# A nanobody meets a glutathione-cleaving enzyme, one swap at a time

A phenylalanine sits in a surface loop of the glutathione-specific gamma-glutamylcyclotransferase from a Paracoccaceae bacterium, with a tyrosine next door and a strand running nearby. This patch is our target site, and the binder is a 126-residue nanobody. All structures and binding changes here come from computation, and none has been observed in an experiment.

Target sequence: MNKSYFFGYGSLVNIHTHSYLPYEKANIAGWRRKWCYTKFRDTPFLSAHFVDHGQISGLIALVPNNDWSALDERENGYDRTKIPFYSDNNDGISEIQIYHVPDRNLSNYRSKKGIILSYLDCVIKGYLKQFGEEGVADFFETTDGWNCKIFNDRLNPIYPRHVELSPYERSLVDYYLKRAKKK

Starting nanobody: QVQLVESGGGLVQAGGSLRLSCAASGRTDGINGMGWFRQAQGKEREFVATIGLRSGRTYYTNSVKGRFTISRDDATNTVYLQMNSLKPEDTAIYYCAATKPLIEIDGRLYLNPEYWGQGTQVTVSS

The predicted pose of the binder on its target:
């Protein structure tokens, strides 16, 4: 039986935002995350794109019964594509797909709002849990597009899957975000 | 275009050793993984070992763990397969492979081989 997995590199890395099982840590060479604006919102989407020297860490997780409908709804505005790899089928992984913002959905128009901070908090809490502080530092280093504004919505979060942060977690996000924007 | 050239195959008695080499040339920037596959007479090609060229991480099929070692020389774009304690069932044509995309899942490395060498014969006599 073909088993399909997604590769998550944003909020899907935060296992508290979904119940997909089993999941495993993964790294894909040839990819980077990037913030990009779309036709749909004033705030950028986190996307991924193929580059020769890139790499990103994230999670793979099983798509039950090969039914992508719920995940496609969650990832509205994205397309998914297969990441090619050789599989000997001994581990049961036959297909891995990654969501990305297709060119047709991109916008050159820069919005007045920026990255939704409650979304970034959710993503970074996920990376901290799965990969530790080194993984958080790596997230910022392997993501492009930090030269946009930040929409600080922590007092009234607009991201549907927002999370509470401890003081430590908040300071970690703030520290690395400040470093990423100075570049 | 990437060209892969294997060398080092041959005939060896059981228990012996061989070292295979794979030299990569051409447009090699962006190759993220290299590895070895083998194909015995009448069987499908099977995975043997992989090395991540950026991380240096290695991954082996179970039947060769502890006996085979994959390594690289970054200066020469060459990957080696040191094969020790060879068995008759290791007899096969060994192919070098390379890929731009490389997936690591919980320490396991997966190639999408885009480039293949011509193969080198390894024969292990009893």
């Amino acid at each position: 039986m073909n088993k399909s997995y997604f590769f998550g590199y944003g909020s899907l890395v935060n296992i508290h935002t979904h119940s997909y099982l089993p999941y495993e840590k993964a790294n894909i060479a040839g990819w980077r995350r990037k913030w990009c604006y779309t036709k749909f919102r004033d705030t950028p989407f986190l996307s991924a794109h193929f580059v020769d020297h890139g790499q990103i860490s994230g999670l793979i997780a099983l798509v039950p019964n090969n039914d992508w409908s719920a995940l496609d709804e969650r990832e509205n505005g994205y397309d998914r594509t297969k990441i090619p790899f050789y599989s000997d089928n001994n581990d049961g992984i036959s297909e891995i797909q990654i969501y990305h913002v297709p060119d047709r959905n991109l916008s050159n128009y820069r919005s007045k709002k920026g990255i939704i901070l409650s979304y970034l908090d959710c993503v970074i809490k996920g990376y901290l849990k799965q990969f530790g502080e080194e993984g958080v530092a790596d997230f910022f280093e392997t993501t492009d597009g930090w030269n946009c504004k930040i929409f600080n919505d922590r007092l009234n979060p607009i991201y549907p899957r927002h999370v509470e942060l401890s003081p430590y977690e908040r300071s970690l996000v703030d520290y690395y975000l400040k470093r990423a924007k100075k570049k | 275009q990437v060209q892969l050239v294997e060398s080092g195959g041959g005939l060896v008695q059981a228990g012996g050793s061989l070292r295979l080499s794979c030299a990569a040339s051409g447009r090699t920037d962006g190759i993220n993984g290299m590895g070895w596959f083998r194909q015995a007479q009448g069987k499908e090609r099977e995975f043997v070992a992989t090395i991540g060229l950026r991380s240096g991480r290695t991954y082996y099929t179970n039947s060769v763990k502890g006996r085979f070692t994959i390594s690289r020389d970054d200066a020469t774009n060459t990957v080696y397969l040191q094969m020790n304690s060879l068995k008759p069932e290791d007899t096969a044509i060994y192919y070098c492979a390379a890929t731009k995309p490389l997936i690591e899942i919980d320490g396991r490395l997966y190639l999408n081989p885009e480039y293949w060498g011509q193969g080198t014969q390894v024969t292990v006599s009893s």

Numbering runs sequentially along each chain and follows no antibody scheme. The phenylalanine is the target's F85. In the starting model, the nanobody's third binding loop, CDR3, lies against it and pairs with the nearby strand, its residues 102, 104 and 106 forming backbone hydrogen bonds with target A29, N27 and K25. CDR1, CDR2 and the framework add contacts around the edges.

Every swap is made in the nanobody. Each variant is built on the running best and compared with it, beginning with the starting design.

## CDR3 along the target's strand

What does I105→F do in the middle of CDR3?

Prediction: computed binding goes down. The isoleucine packs against target E24 and I60, whereas the phenylalanine variant cannot be placed with confidence. Both side chains are hydrophobic, so the larger, flatter shape of the ring may be the difficulty.

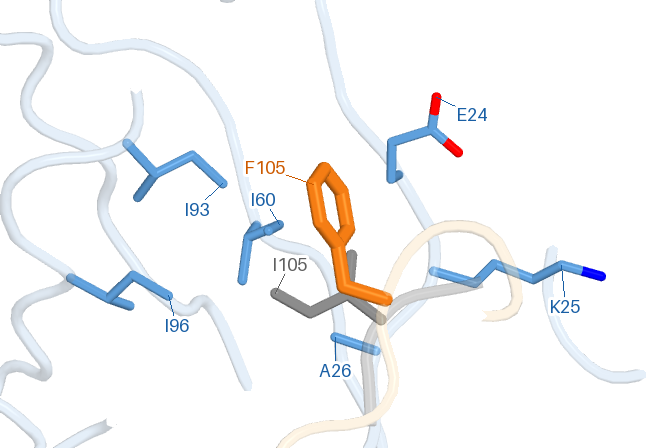
I105→F near target E24, A26 and I60, with the old side chain in gray, the new one in orange and target residues in blue. Dashes in these pictures mark polar contacts in a single prediction; the text goes by what most predictions agree on, which may be fewer bonds.

How does I103→Y fare, two residues earlier?

Prediction: the variant ranks lower. The binder's I103 nestles among target I28, I83, F85 and I96, an entirely hydrophobic group. Tyrosine brings extra bulk and a hydroxyl, either of which could be awkward there, though the model is too uncertain to show its contacts.

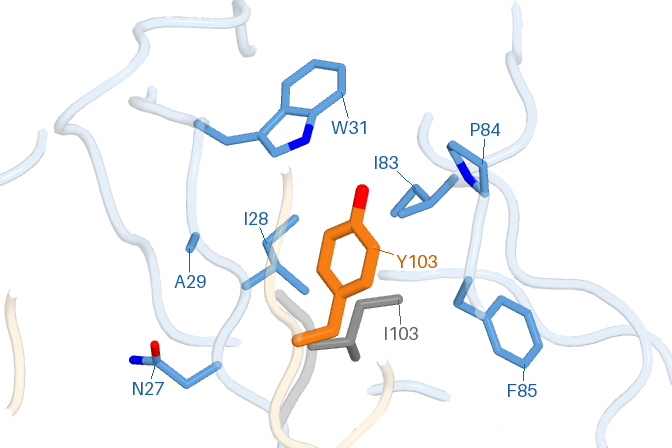
I103→Y beside target I28, I83 and F85.

What about I103→T at the same position?

Prediction: the modelled interaction gets weaker, and no dependable arrangement emerges. Threonine keeps isoleucine's branch next to the backbone but is shorter and polar. It probably covers less of the hydrophobic patch while leaving its hydroxyl short of partners.

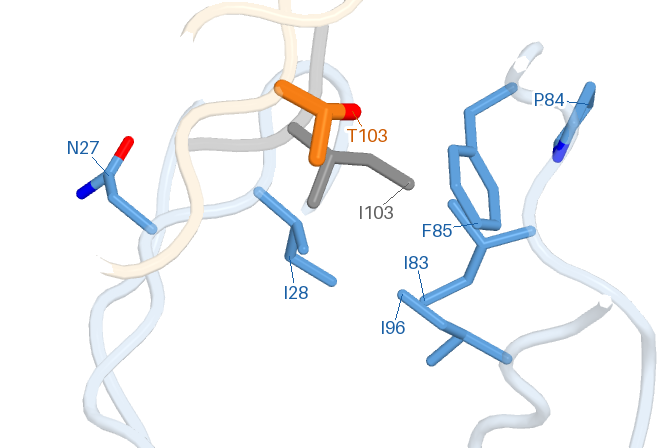
I103→T among target I28, I83, F85 and I96.

What happens with E104→L, the next residue along?

Prediction: the swap is computed to be unfavorable. The binder's E104 holds target N27 through a backbone hydrogen bond, which leucine could in principle make too. The variant's position is uncertain, and the original contact does not explain why the side chain matters.

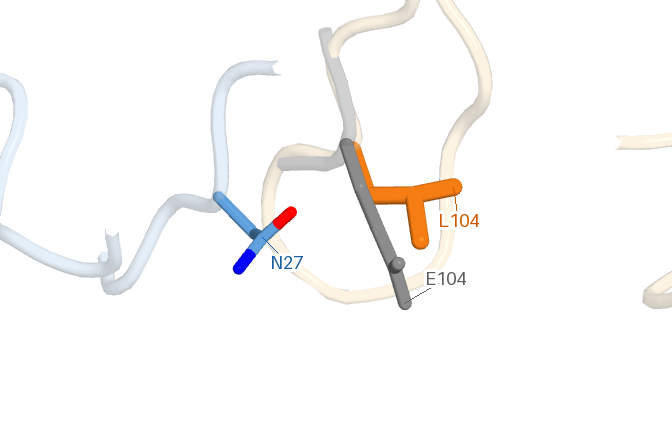
E104→L opposite target N27.

How does R108→L affect things further along CDR3?

Prediction: it is expected to diminish binding. The arginine forms salt bridges with two target acids, E24 and D91, and uncharged leucine can form neither. That loss is a likely cause, although the variant yields no trustworthy structure to check.

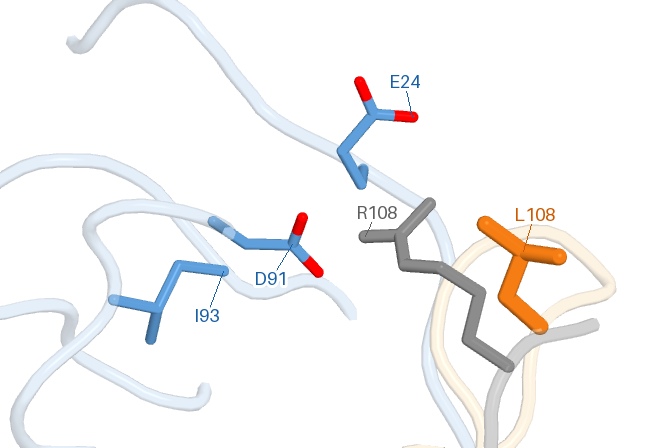
R108→L near target E24, D91 and I93.

What comes of combining L102→M and I103→F?

Prediction: computed binding falls. Originally, the binder's L102 pairs its backbone with target A29 while I103 occupies the hydrophobic patch. The model cannot settle on a placement for the double variant. Another ring at 103 is a plausible problem, but the two effects cannot be separated.

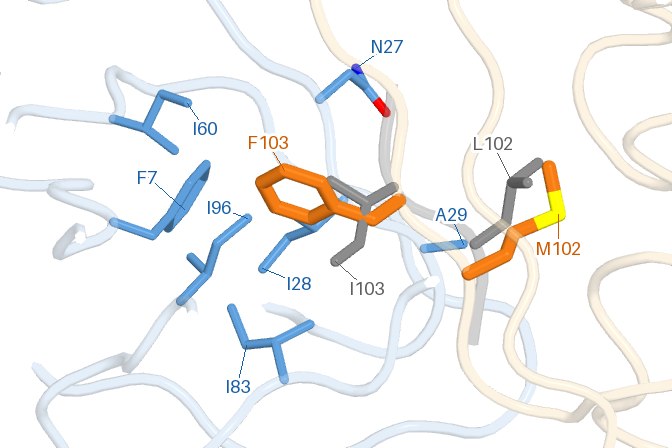
L102→M and I103→F near target I28, A29, I83 and I96.

What is the effect of I105→P?

Prediction: this variant ranks below the running best. Its binding geometry is unresolved, so the packing on target E24 and I60 can no longer be counted on. Proline also constrains the backbone, which could disturb the strand pairing on either side.

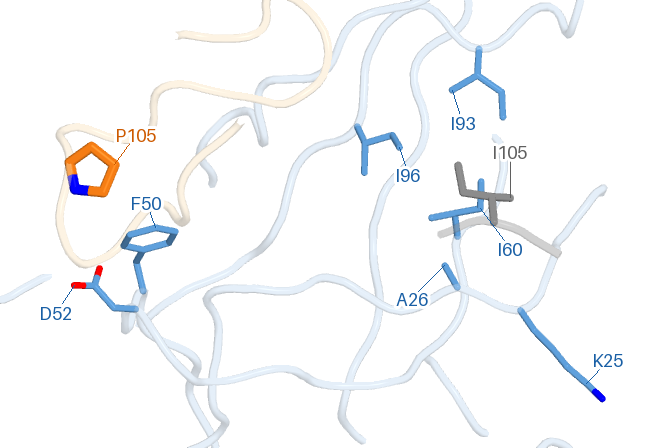
I105→P laid onto the earlier design's pose, near target K25, A26 and I60.

How does the neighboring swap, D106→S, turn out?

Prediction: computed binding goes up. The aspartate sits close to target E24, putting two negative charges together. Serine removes that pairing, forms a hydrogen bond to E24 and keeps the backbone bond with target K25. Trading repulsion for a polar contact probably explains the gain, and this variant becomes the running best.

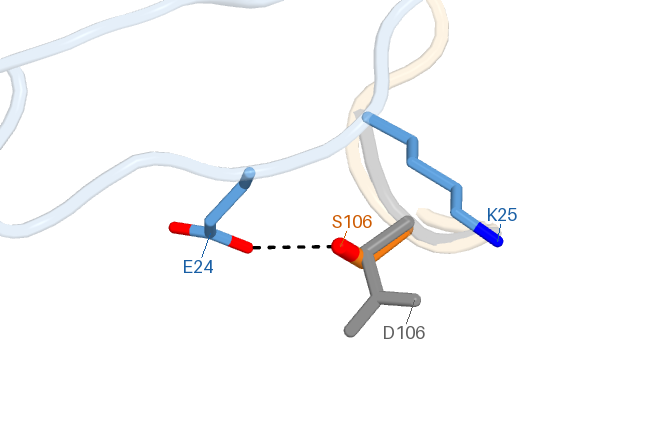
D106→S beside target E24 and K25.

## The hydrophobic patch and the loop around target F85

With S106 in place, what does I103→H do?

Prediction: the modelled interaction gets much weaker. Isoleucine's contacts with target I28, I83, F85 and I96 give way to a complex the model cannot confidently assemble. Histidine is both a ring and polar, two features that seem ill suited to this patch.

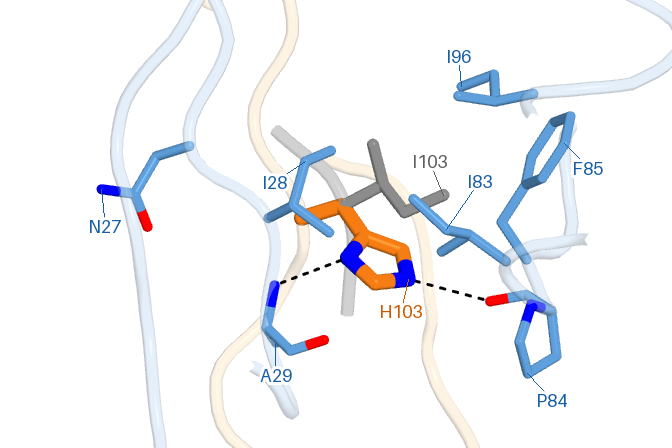
I103→H among target I28, I83, F85 and I96.

And how does I103→L compare?

Prediction: it is expected to boost binding. Of the four hydrophobic partners, leucine keeps only target F85, and the binder's N112 loses its own contact with that ring. The contacts therefore do not explain the gain. Taken together, the swaps at 103 suggest a preference for a medium-sized aliphatic side chain. L103 joins S106 in the running best.

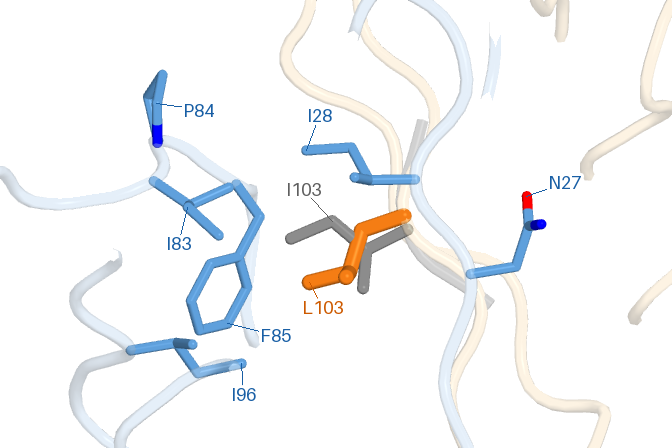
I103→L near target I28, I83, F85 and I96.

What follows from N112→V, toward the end of CDR3?

Prediction: computed binding drops sharply. Asparagine rests on target P84, while valine reaches both P84 and F85. Elsewhere, the binder's Y110 gains contact with target S87 and its K100 leaves target F50. These shifts do not clearly account for so large a drop, and added hydrophobic contact is evidently no guarantee of a better prediction.

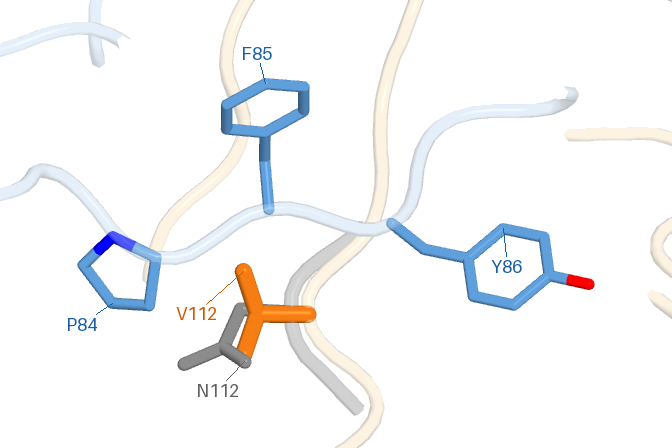
N112→V beside target P84, F85 and Y86.

## CDR3 near target F50 and E24

What does K100→R do near the start of CDR3?

Prediction: computed binding stays about level. Lysine and arginine are both long and positively charged, and each packs against target F50. The exchange appears to preserve the residue's role, and the running best keeps its lysine.

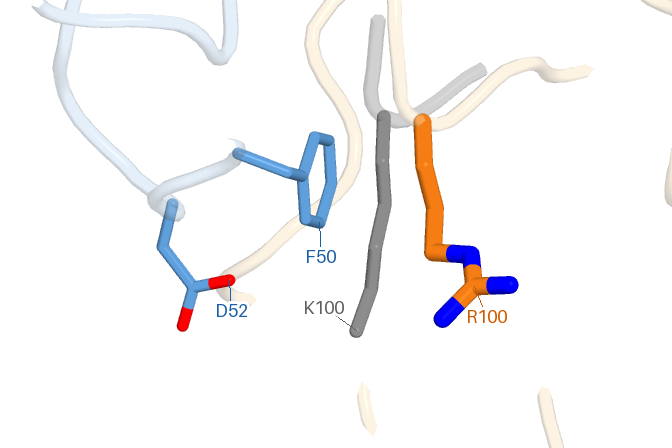
K100→R near target F50 and D52.

How does S106→Q fare back on the strand?

Prediction: the variant ranks about the same. Glutamine still forms a hydrogen bond to target E24 and also packs against it. However, the backbone bond with target K25 disappears, and the binder's I105 and R108 both lose their hold on E24. Gains and losses may cancel, and serine stays.

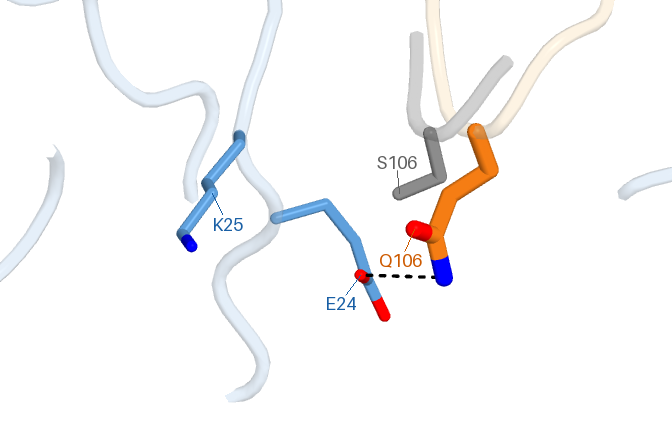
S106→Q beside target E24 and K25.

What happens when K100→R comes with P101→T?

Prediction: the modelled interaction gets stronger. Position 100 stays on target F50, while position 101 moves from F50, as proline, to target I28, as threonine. Because K100→R alone makes little difference, the gain points to P101→T, at least alongside arginine. Removing proline's constraint may help CDR3 settle against the strand. Both swaps enter the running best.

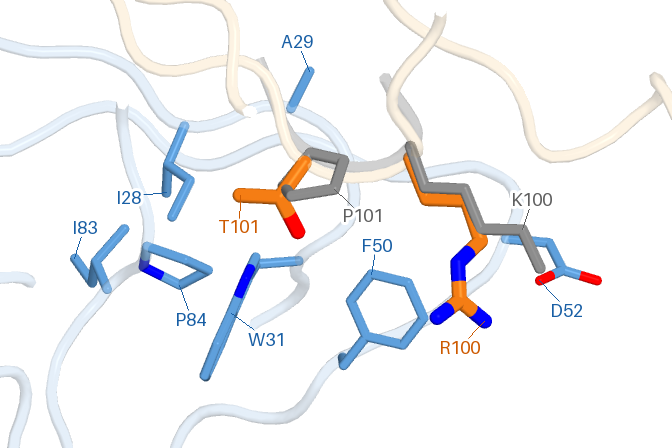
K100→R and P101→T near target I28, A29, F50 and D52.

## The rim of the interface and its CDR3 neighbors

What is the effect of L109→I in CDR3?

Prediction: the swap is computed to be unfavorable. Neither residue touches the target consistently, so interface contacts offer no explanation. Isoleucine branches closer to the backbone and might alter the shape of the loop.

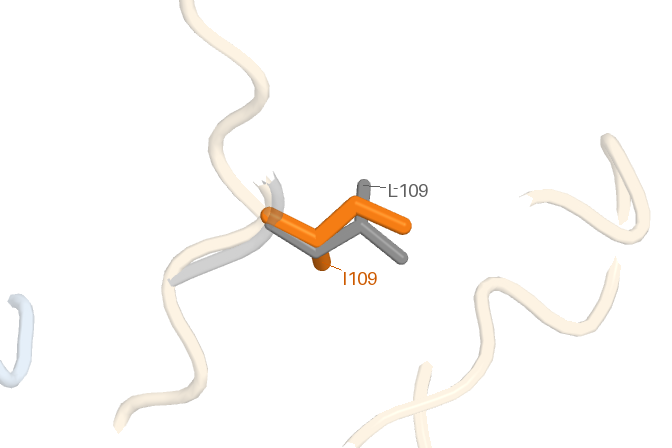
L109→I, with no target residue close enough to draw.

How do N32→Y in CDR1 and E104→F in CDR3 work together?

Prediction: the pair ranks far lower. Tyrosine keeps asparagine's packing on target A29, adds packing on H53, and shifts a hydrogen bond from the target's D52 backbone to that of H53. The binder's D29 and R54 lose their hydrogen bonds to H53, while its R100 gains a salt bridge with D52.

F104 retains the backbone bond with target N27. The rearrangement around H53 may be costly, but the earlier leucine at 104 also ranks lower, so either swap could be responsible.

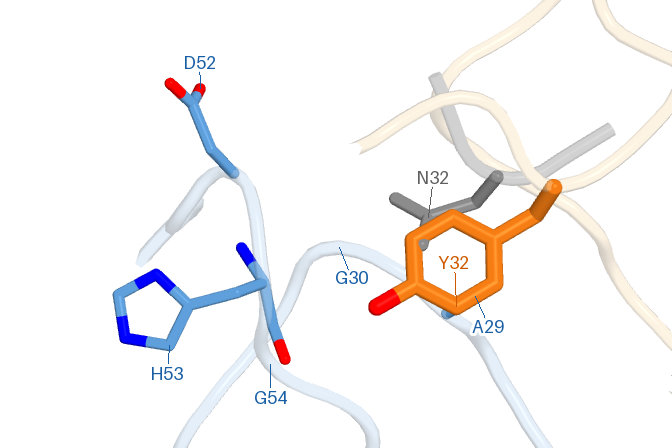
N32→Y near target A29, D52 and H53.

What results from L102→M together with R108→S?

Prediction: computed binding goes down steeply. Methionine keeps the backbone bond with target A29, but serine gives up arginine's salt bridge with E24 and finds no lasting partner. The binder's I105 also leaves E24, S106 loses its backbone bond with target K25, and N32 loses its bond to target D52.

New contacts form between binder R45, T61 and L103 and target Y86, D88 and I28, respectively, apparently without compensating. Losing the arginine is a reasonable suspect given R108→L, though methionine is never tested alone.

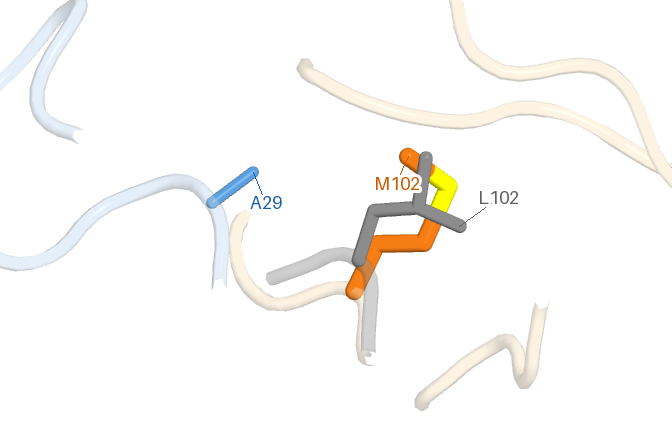
L102→M beside target A29.

What do L109→I and L111→A do as a pair?

Prediction: they are expected to diminish binding greatly. Position 109 still has no regular target partner, and alanine preserves the backbone bond from 111 to target Y86. The drop exceeds that of L109→I alone, suggesting an added cost from L111→A. The contacts do not reveal why, though the leucine might support the loop's fold.

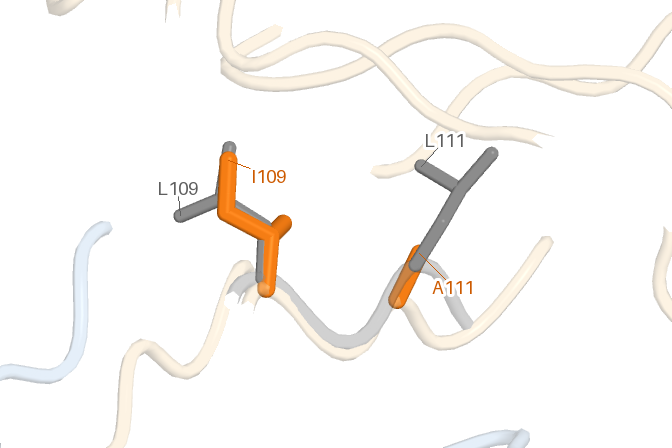
L109→I and L111→A, with no target residue near enough to show.

## The interface as a whole

The best design carries K100→R, P101→T, I103→L and D106→S. It ranks far above the starting nanobody in predicted binding, and its modelled interface is moderately confident.

Final nanobody: QVQLVESGGGLVQAGGSLRLSCAASGRTDGINGMGWFRQAQGKEREFVATIGLRSGRTYYTNSVKGRFTISRDDATNTVYLQMNSLKPEDTAIYYCAATRTLLEISGRLYLNPEYWGQGTQVTVSS

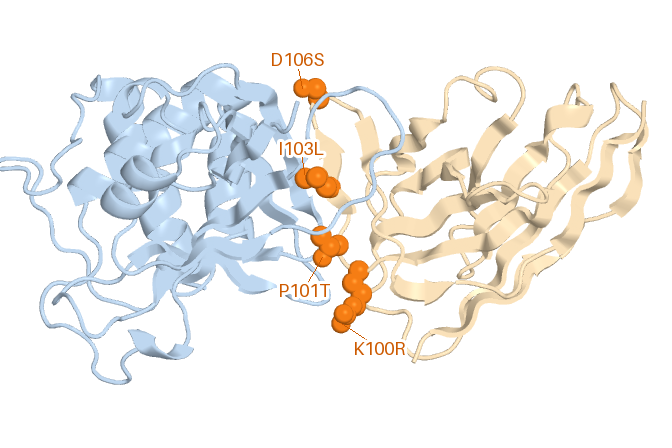
The whole final complex, with the target in pale blue, the binder in pale orange and the side chains that differ from the start as orange spheres.

The predictions favor a CDR3 that pairs with the target's strand through binder positions 102, 104 and 106, and with target Y86 through 111. Around that backbone, they favor aliphatic side chains: leucine at 103 against target F85, and isoleucine at 105 against target E24 and I60. Near E24, they prefer a neutral hydrogen-bonding residue at 106, serine or glutamine, and a positively charged arginine at 108.

At the start of CDR3, they favor threonine at 101 against target I28, paired with arginine at 100 on target F50. The binder's Y110, F37 and F47 add aromatic contacts with the target's F85 loop, while N32 and R54 reach target D52 and H53, though none of these is tested by itself.

The predictions discourage rings or polar residues at binder position 103, phenylalanine or proline at 105, an acid at 106 and loss of the charge at 108. They also favor leaving the binder's E104, L109, L111 and N112 as they are, since swaps there rank lower even where the contacts give little warning.